Researcher: The target is a helix-turn-helix domain-containing protein from Bifidobacterium: MAEAQFNEVIHAPMRLRICGMLHSAGEVEFAAIRDMLGASDAVCSKHLKVLADNGYVTLSKRPGQRNGHDVTWAMLTDAGSEAFEAHVASLRAIAGLG

The starting nanobody, numbered sequentially along its chain, is: QVQLVESGGGSVQAGGSLRLSCAASGSNFRVNKMGWYRQAPGKQRELVAAIANGGSTEYADFVKGRFTISRDNAKNTVYLQMNSLKPEDTAVYYCKALVRDLGTSALPPRYWGQGTQVTVSS

Predicted starting complex, target first:
């Protein structure tokens, strides 16, 4: 059970949405994350880098089908998952939901 | 309801190998991610390795290439091949699954196995 702990890195609106998506799906392709955010490649990449630099996300590449490009996939690390759950617990406490 | 059953634990001499297995079973579920954690006496439970349904992996730094996580999606089973075992690897090893219960839309619950003991003698 994660103890409530507010996380400023995860609380940024786009990063909160990224973490929520990854937490539910297990792993998600970069393009799907970008499209969910409604963001440019650069903005999406910047937020994923912040999460990765904090140890919350891993990025891996797989061969794509077109033009030989690798496709980037994102997954929460164990630390990222724990931090996200602790953050959600803190938000629930702030909102009086328990 | 999902159940996780670990197997493959036991005692081994330092330098030896063990292969752990964890099978997820139940009805109306989808496994999105599985992993192995360990807990030694007096220590907190820590990640060993995790693998997402599509193949992305995470390994703890102490693994240093000695352990390999793999999966068989048809059997909803994850494996941990443990080579070059050291006495400090002695712990109870737990399987964990991120499972989407297709009957709910809440934050996915964590599912844990009962644990399997690994003991490495010097």
């Amino acid at each position: 059970m994660a103890e409530a702990q507010f996380n400023e890195v995860i609380h940024a609106p786009m990063r909160l949405r990224i973490c929520g998506m990854l937490h539910s799906a297990g792993e998600v392709e970069f393009a799907a994350i970008r499209d969910m955010l409604g963001a440019s490649d650069a903005v999406c990449s910047k937020h994923l880098k912040v999460l990765a630099d904090n140890g919350y996300v891993t990025l891996s590449k797989r061969p794509g089908q077109r033009n030989g490009h690798d496709v980037t996939w994102a997954m929460l690390t164990d630390a990222g998952s724990e931090a996200f759950e602790a953050h959600v617990a803190s938000l629930r406490a702030i909102a009086g939901l328990g | 309801q999902v159940q996780l059953v670990e197997s493959g634990g036991g005692s081994v001499q330092a330098g030896g190998s063990l292969r752990l297995s964890c099978a997820a079973s139940g009805s109306n579920f989808r496994v999105n991610k599985m992993g192995w954690y360990r807990q030694a006496p007096g220590k907190q439970r820590e990640l060993v390795a995790a693998i997402a349904n599509g193949g992305s992996t995470e390994y703890a730094d102490f693994v240093k290439g000695r352990f390999t996580i793999s999966r068989d999606n048809a059997k909803n089973t994850v494996y941990l091949q443990m080579n070059s075992l050291k006495p400090e690897d002695t712990a109870v090893y737990y399987c964990k699954a991120l499972v989407r219960d297709l009957g709910t839309s809440a934050l996915p619950p964590r599912y844990w196995g009962q644990g399997t003991q690994v003991t490495v003698s010097s």

Modeller: Every structure and binding effect here is computed, and none is measured.

Researcher: The binder's R110, in CDR3, forms a salt bridge with E85 on a target helix. If I introduce R to P at position 110, does binding go down?

Modeller: Yes, it is predicted to drop. Proline only grazes the target's E85 and has no charge to pair with it, which probably outweighs new packing between the binder's E58 and the target's D78. The starting design remains the incumbent, the best so far.

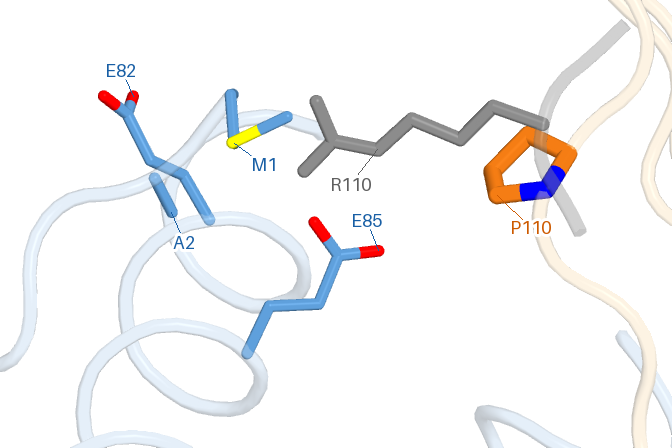
R to P at binder position 110 near target E82 and E85, with the old side chain gray, the new one orange and target residues blue. In every panel, a dashed line is a polar contact in that particular model; the text counts only contacts that most of the models share.

Researcher: In CDR2, the binder's S56 hydrogen bonds to the target's E27, S60 and R62 and packs against its M75. Should S to R at position 56 be avoided?

Modeller: Yes, predicted binding drops sharply, and the variant has no reliable pose. A long, positive side chain probably fits badly where a small hydroxyl sits beside the target's R62.

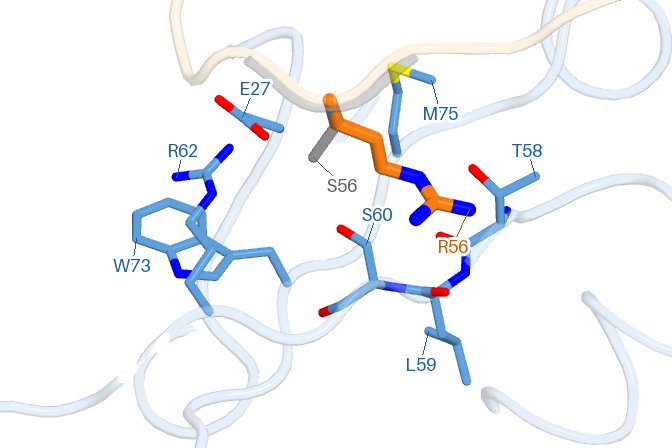
S to R at position 56, laid onto the incumbent's pose, with target E27, S60, R62 and M75.

Researcher: The binder's N53, also in CDR2, only brushes the target's E27. Rate N to F at position 53 as positive, negative or null for affinity.

Modeller: Positive, the prediction says, and this variant becomes the incumbent. Phenylalanine hardly meets the target either, but other contacts shift. The binder's N32 gains a hydrogen bond to the backbone of target A25, and its R110 trades the E85 salt bridge for a bond to the backbone of target H23. Its G55 loses a backbone bond to target E27. The benefit may come indirectly, from how the loops settle.

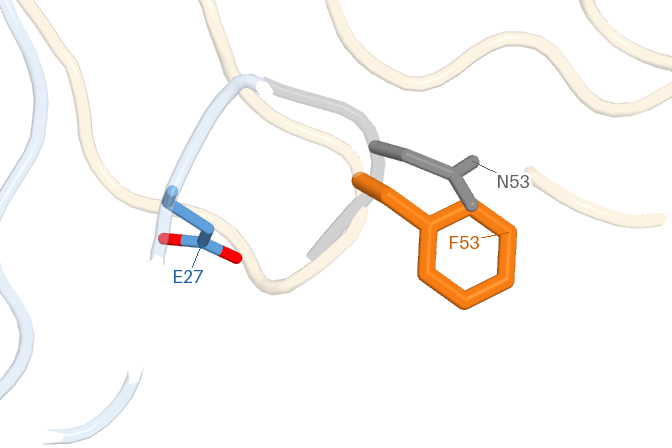
N to F at position 53, with target E27.

Researcher: The backbone of the binder's G54, in CDR2, hydrogen bonds to the target's E27 and R62. Predict the consequence of G to A at position 54 for target engagement.

Modeller: Probably weaker engagement, so the incumbent stays. Alanine keeps the bond to R62 and packs against the target's E27 and W73, while the backbone bond to E27 passes to the binder's S56. Even a methyl group may disturb this closely fitted turn.

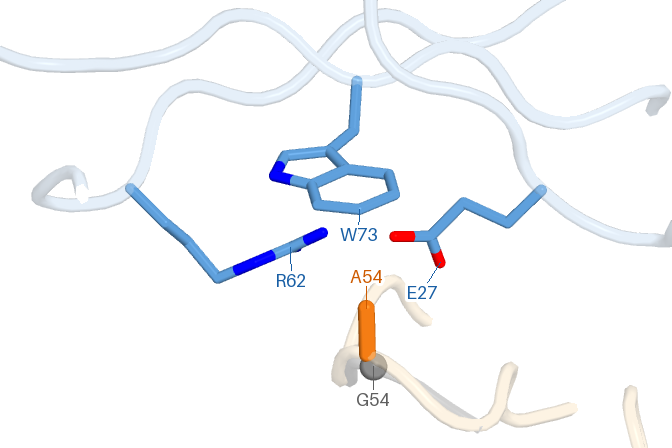
G to A at position 54, with target E27, R62 and W73.

Researcher: The binder's E58, in CDR2, rests against the target's T77 and D78 and hydrogen bonds to the D78 backbone. How does E to N at position 58 affect recognition?

Modeller: Predicted recognition suffers badly, and no dependable pose emerges. Asparagine is shorter and neutral, so it may be unable to reproduce glutamate's hold on that backbone at the start of a target helix.

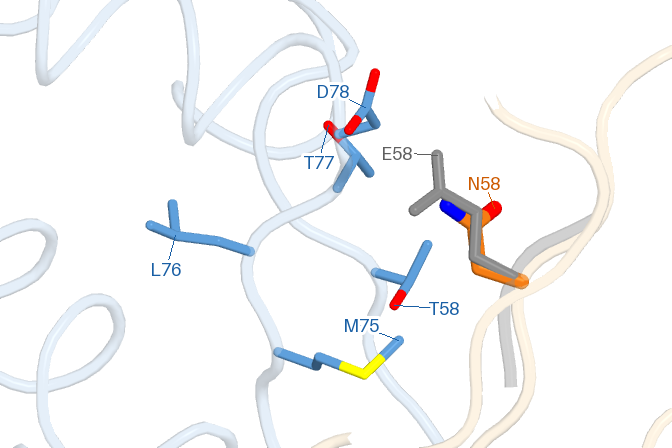
E to N at position 58, laid onto the incumbent's pose, with target T77 and D78.

Researcher: With F53 in place, the binder's S56 bonds to the target's E27 and S60 and touches its M75. If I introduce S to R at position 56 now, does binding go down?

Modeller: Yes, it is expected to fall steeply, again without a trustworthy pose. The same result on both backgrounds suggests that arginine is a poor fit against these target strands.

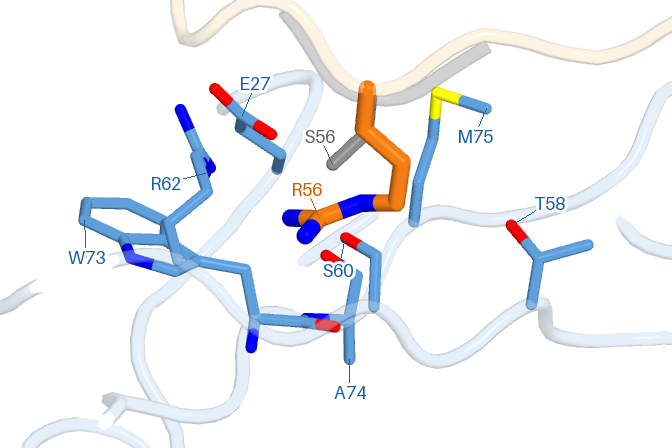
S to R at position 56, laid onto the F53 incumbent's pose, with target E27, S60, R62 and M75.

Researcher: The binder's R110 now lies against the target's H23, hydrogen bonding to both its side chain and its backbone. Should R to S at position 110 be avoided?

Modeller: Yes, computed binding falls a long way, and the variant finds no convincing placement. Serine can form hydrogen bonds, but it is probably too short to reach H23.

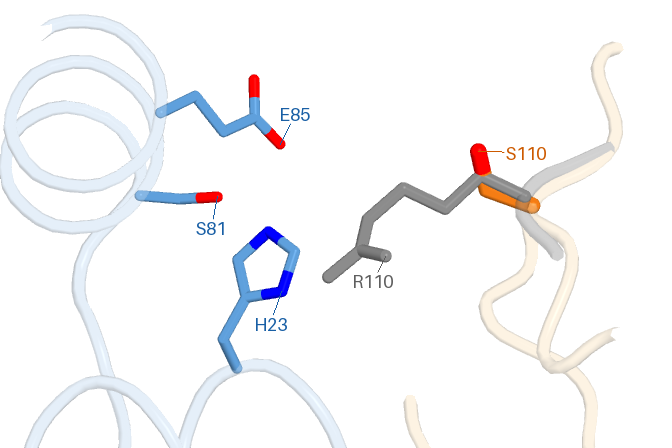
R to S at position 110, laid onto the incumbent's pose, with target H23, S81 and E85.

Researcher: Back to the binder's G54, with its backbone bonds to the target's E27 and R62. Rate G to R at position 54 for affinity.

Modeller: Strongly negative, most likely, with no reliable pose. Arginine could in principle pair with E27, but the turn seems to need glycine's small size or backbone freedom. A positive charge near R62 may add to the cost.

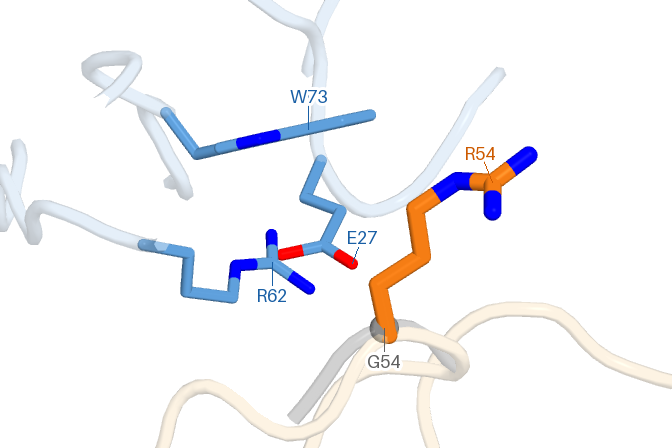
G to R at position 54, laid onto the incumbent's pose, with target E27, R62 and W73.

Researcher: Now that the binder's R110 holds the target's H23, predict the consequence of R to P at position 110.

Modeller: Probably much weaker engagement, a larger loss than on the starting design, and the pose is uncertain. Proline cannot donate hydrogen bonds and restricts the backbone, so CDR3 likely loses an anchor.

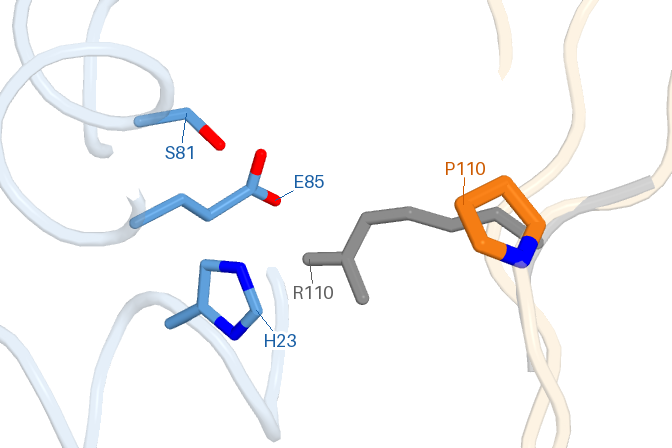
R to P at position 110, laid onto the incumbent's pose, with target H23, S81 and E85.

Researcher: The binder's G55, in CDR2, only skims the target's E27 and R62. Help me understand the effect of G to L at position 55 on recognition.

Modeller: Recognition suffers greatly in the prediction. Leucine makes just as little contact, while the binder's R110 gives up its bond to the target's H23 backbone and returns to the E85 salt bridge. Glycine may allow a turn shape that leucine strains, shifting the whole binder.

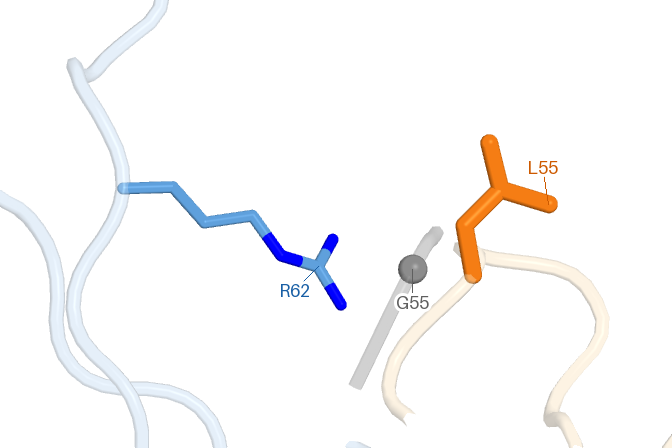
G to L at position 55, with target R62.

Researcher: The binder's E58 packs on the target's T77 and D78 and bonds to the D78 backbone. If I introduce E to L at position 58, does binding go down?

Modeller: Yes, the predicted drop is large, and no credible pose remains. Leucine offers bulk for packing, but its side chain cannot accept a hydrogen bond, which this spot appears to need.

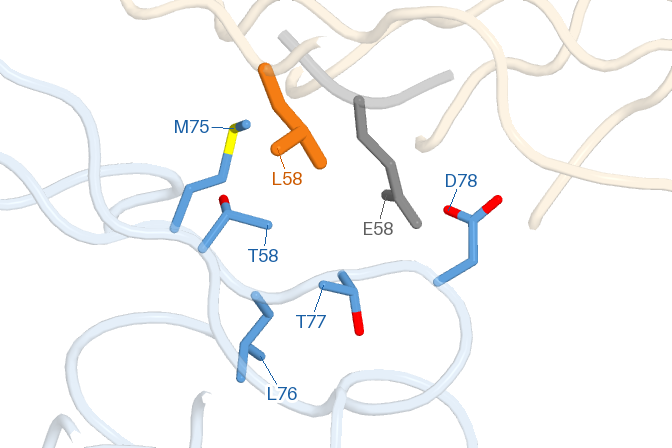
E to L at position 58, with target T77 and D78.

Researcher: The binder's T57, in CDR2, makes only glancing contact with T58 and M75 on the target's strands. Should T to M at position 57 be avoided?

Modeller: No, it boosts predicted binding, and this variant, carrying F53 and M57, becomes the incumbent. Methionine has the same faint contact with those target residues, so the contacts don't explain the gain.

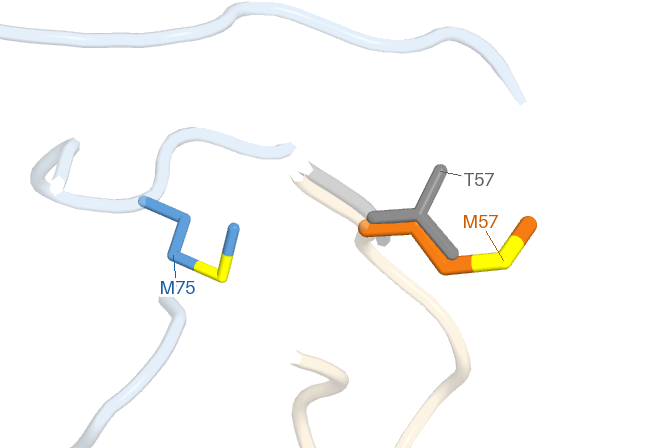
T to M at position 57, with target M75.

Researcher: The binder's G55 still only brushes the target's E27 and R62. Rate G to R at position 55 for affinity.

Modeller: Very negative, most likely. The new arginine sits close to the target's R62, where like charges would repel. Since neutral leucine also fares badly, losing glycine is probably the shared problem.

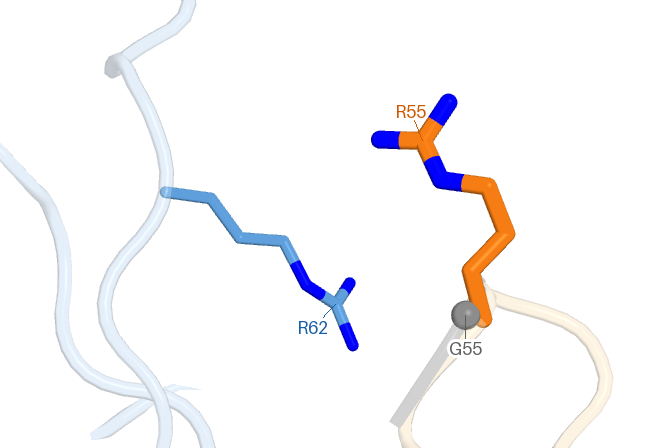
G to R at position 55, with target R62.

Researcher: In this incumbent, the binder's E58 touches the target's T77 and bonds to the backbone of its D78. Predict the consequence of E to D at position 58.

Modeller: Probably far weaker engagement. Aspartate keeps the charge, the packing and the hydrogen bond, so the contacts alone don't account for it. Taken with asparagine and leucine, it suggests that the site needs a carboxylate at glutamate's full reach.

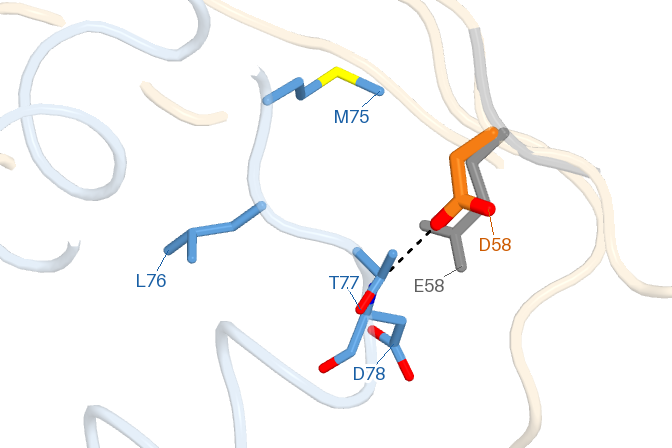
E to D at position 58, with target T77 and D78.

Researcher: In CDR1, the binder's N32 hydrogen bonds to the backbone of the target's S24 and A25 and packs against A25. What does N to V at position 32 do to recognition?

Modeller: Recognition is expected to suffer. Valine keeps the packing but loses the hydrogen bonds. The exposed backbone at the end of this target helix likely prefers a polar partner.

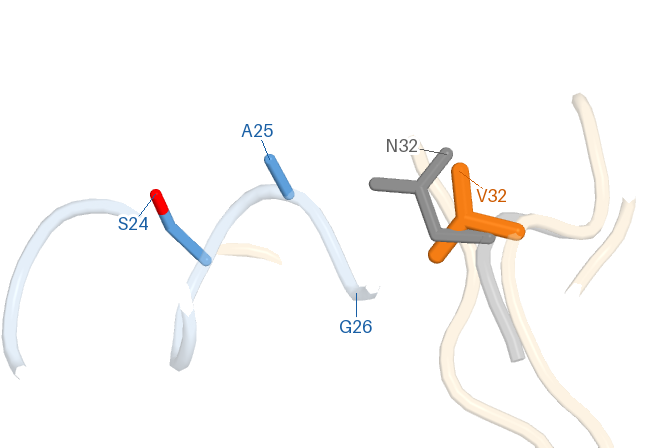
N to V at position 32, with target S24, A25 and G26.

Researcher: The binder's A52, in CDR2, rests against E27 in a target loop. If I introduce A to S at position 52, does binding go down?

Modeller: Yes, computed binding drops heavily, although serine keeps the packing and adds a hydrogen bond to E27. Perhaps burying the hydroxyl costs more than the bond repays, or it upsets the neighbouring bonds to E27.

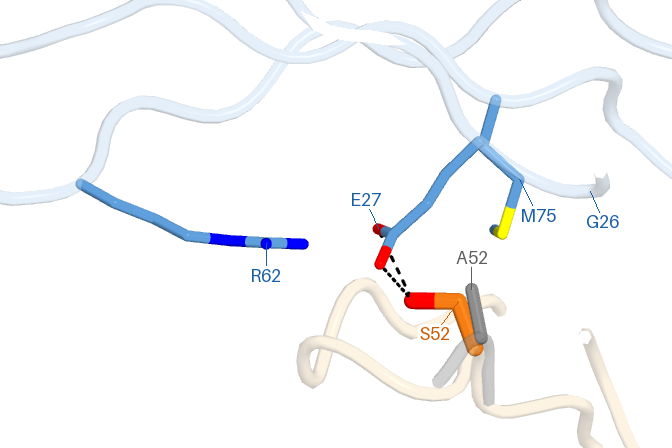
A to S at position 52, with target G26, E27, R62 and M75.

Researcher: The binder's R110 still packs against the target's H23 and bonds to its side chain and backbone. Should R to N at position 110 be avoided?

Modeller: Yes, predicted binding falls sharply, with no dependable pose. Asparagine can donate hydrogen bonds but, like serine and proline, lacks arginine's length and charge, which probably matter along this target helix.

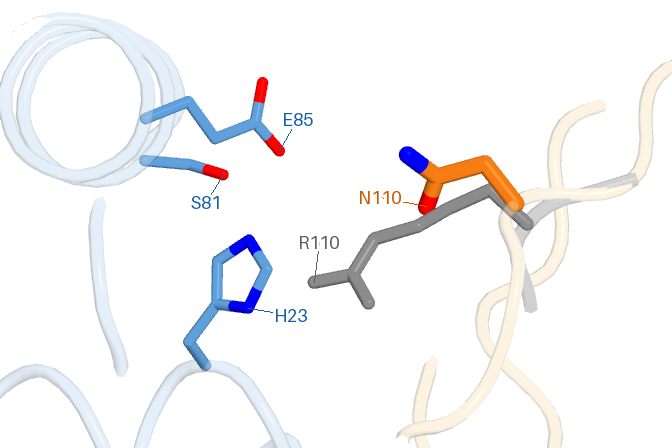
R to N at position 110, laid onto the incumbent's pose, with target H23, S81 and E85.

Researcher: The binder's S56 now bonds to the target's E27, S60 and R62, also reaches E27 through its backbone, and packs against E27 and M75. Rate S to I at position 56.

Modeller: Negative for predicted affinity, though less so than arginine. Isoleucine packs across the target's T58, S60, W73, A74 and M75, but the hydrogen bonds disappear. Broader packing apparently cannot replace the small hydroxyl's polar network.

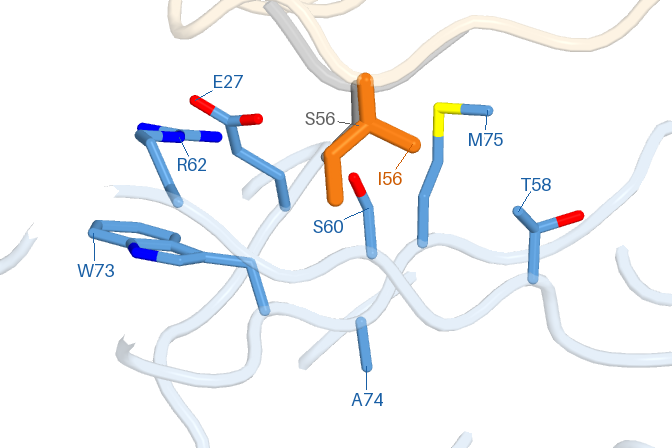
S to I at position 56, with target T58, S60, W73, A74 and M75.

Researcher: The binder's G54 retains its backbone bonds to the target's E27 and R62. Predict the consequence of G to V at position 54.

Modeller: Probably much weaker engagement, and the variant has no convincing pose. Alanine costs something here, and valine and arginine cost much more, consistent with a turn that has little room for a side chain.

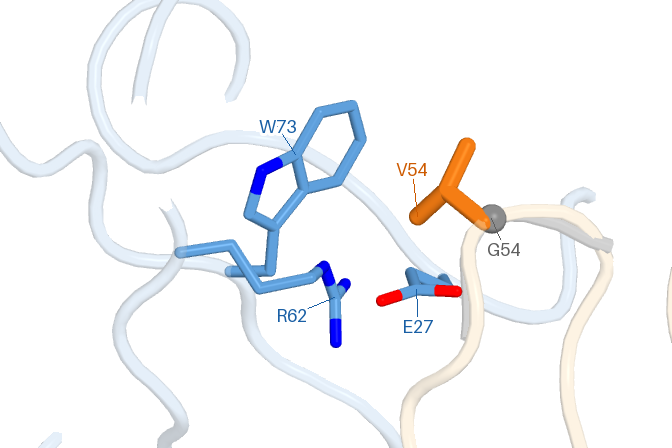
G to V at position 54, laid onto the incumbent's pose, with target E27, R62 and W73.

Researcher: Which design is best overall?

Modeller: The incumbent, carrying N to F at position 53 and T to M at position 57. It is predicted to bind far better than the start, with moderate confidence in its interface. Its sequence is: QVQLVESGGGSVQAGGSLRLSCAASGSNFRVNKMGWYRQAPGKQRELVAAIAFGGSMEYADFVKGRFTISRDNAKNTVYLQMNSLKPEDTAVYYCKALVRDLGTSALPPRYWGQGTQVTVSS

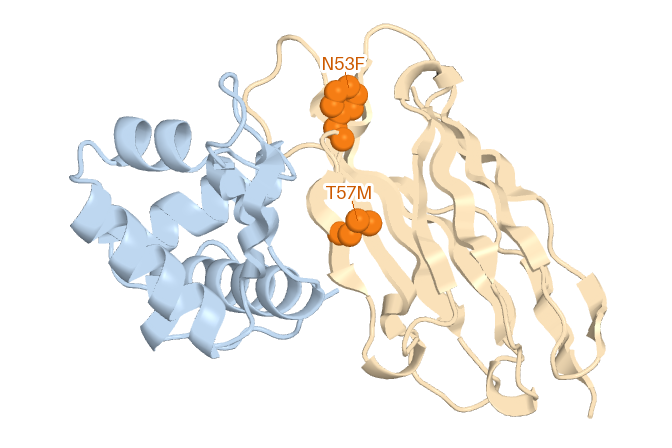
The whole final complex, with the target pale blue, the binder pale orange and the side chains that differ from the start as orange spheres.

Researcher: What does this target want from a binder?

Modeller: The predictions favor a compact CDR2 around the target's E27, S60 and R62: a small nonpolar alanine at binder position 52, glycines at 54 and 55, and serine's hydroxyl at 56. They also favor glutamate at 58 for the target's D78 backbone, asparagine at 32 for its S24 and A25 backbone, and arginine at 110 for its H23.

The binder's K33 meets the target's G26, M75 and L76, its Y37 and L47 meet D78, and its P108 meets S24, but no variant tests those positions. The modelled gains come from phenylalanine at 53 and methionine at 57, larger nonpolar residues that hardly touch the target.

The predictions argue against adding side chains to the glycine turn, placing arginine near the target's R62, shortening the binder's E58 or R110, and trading hydrogen bonds for nonpolar packing. Even a conservative change that keeps or adds a hydrogen bond, as at 58 or 52, can carry a large predicted cost.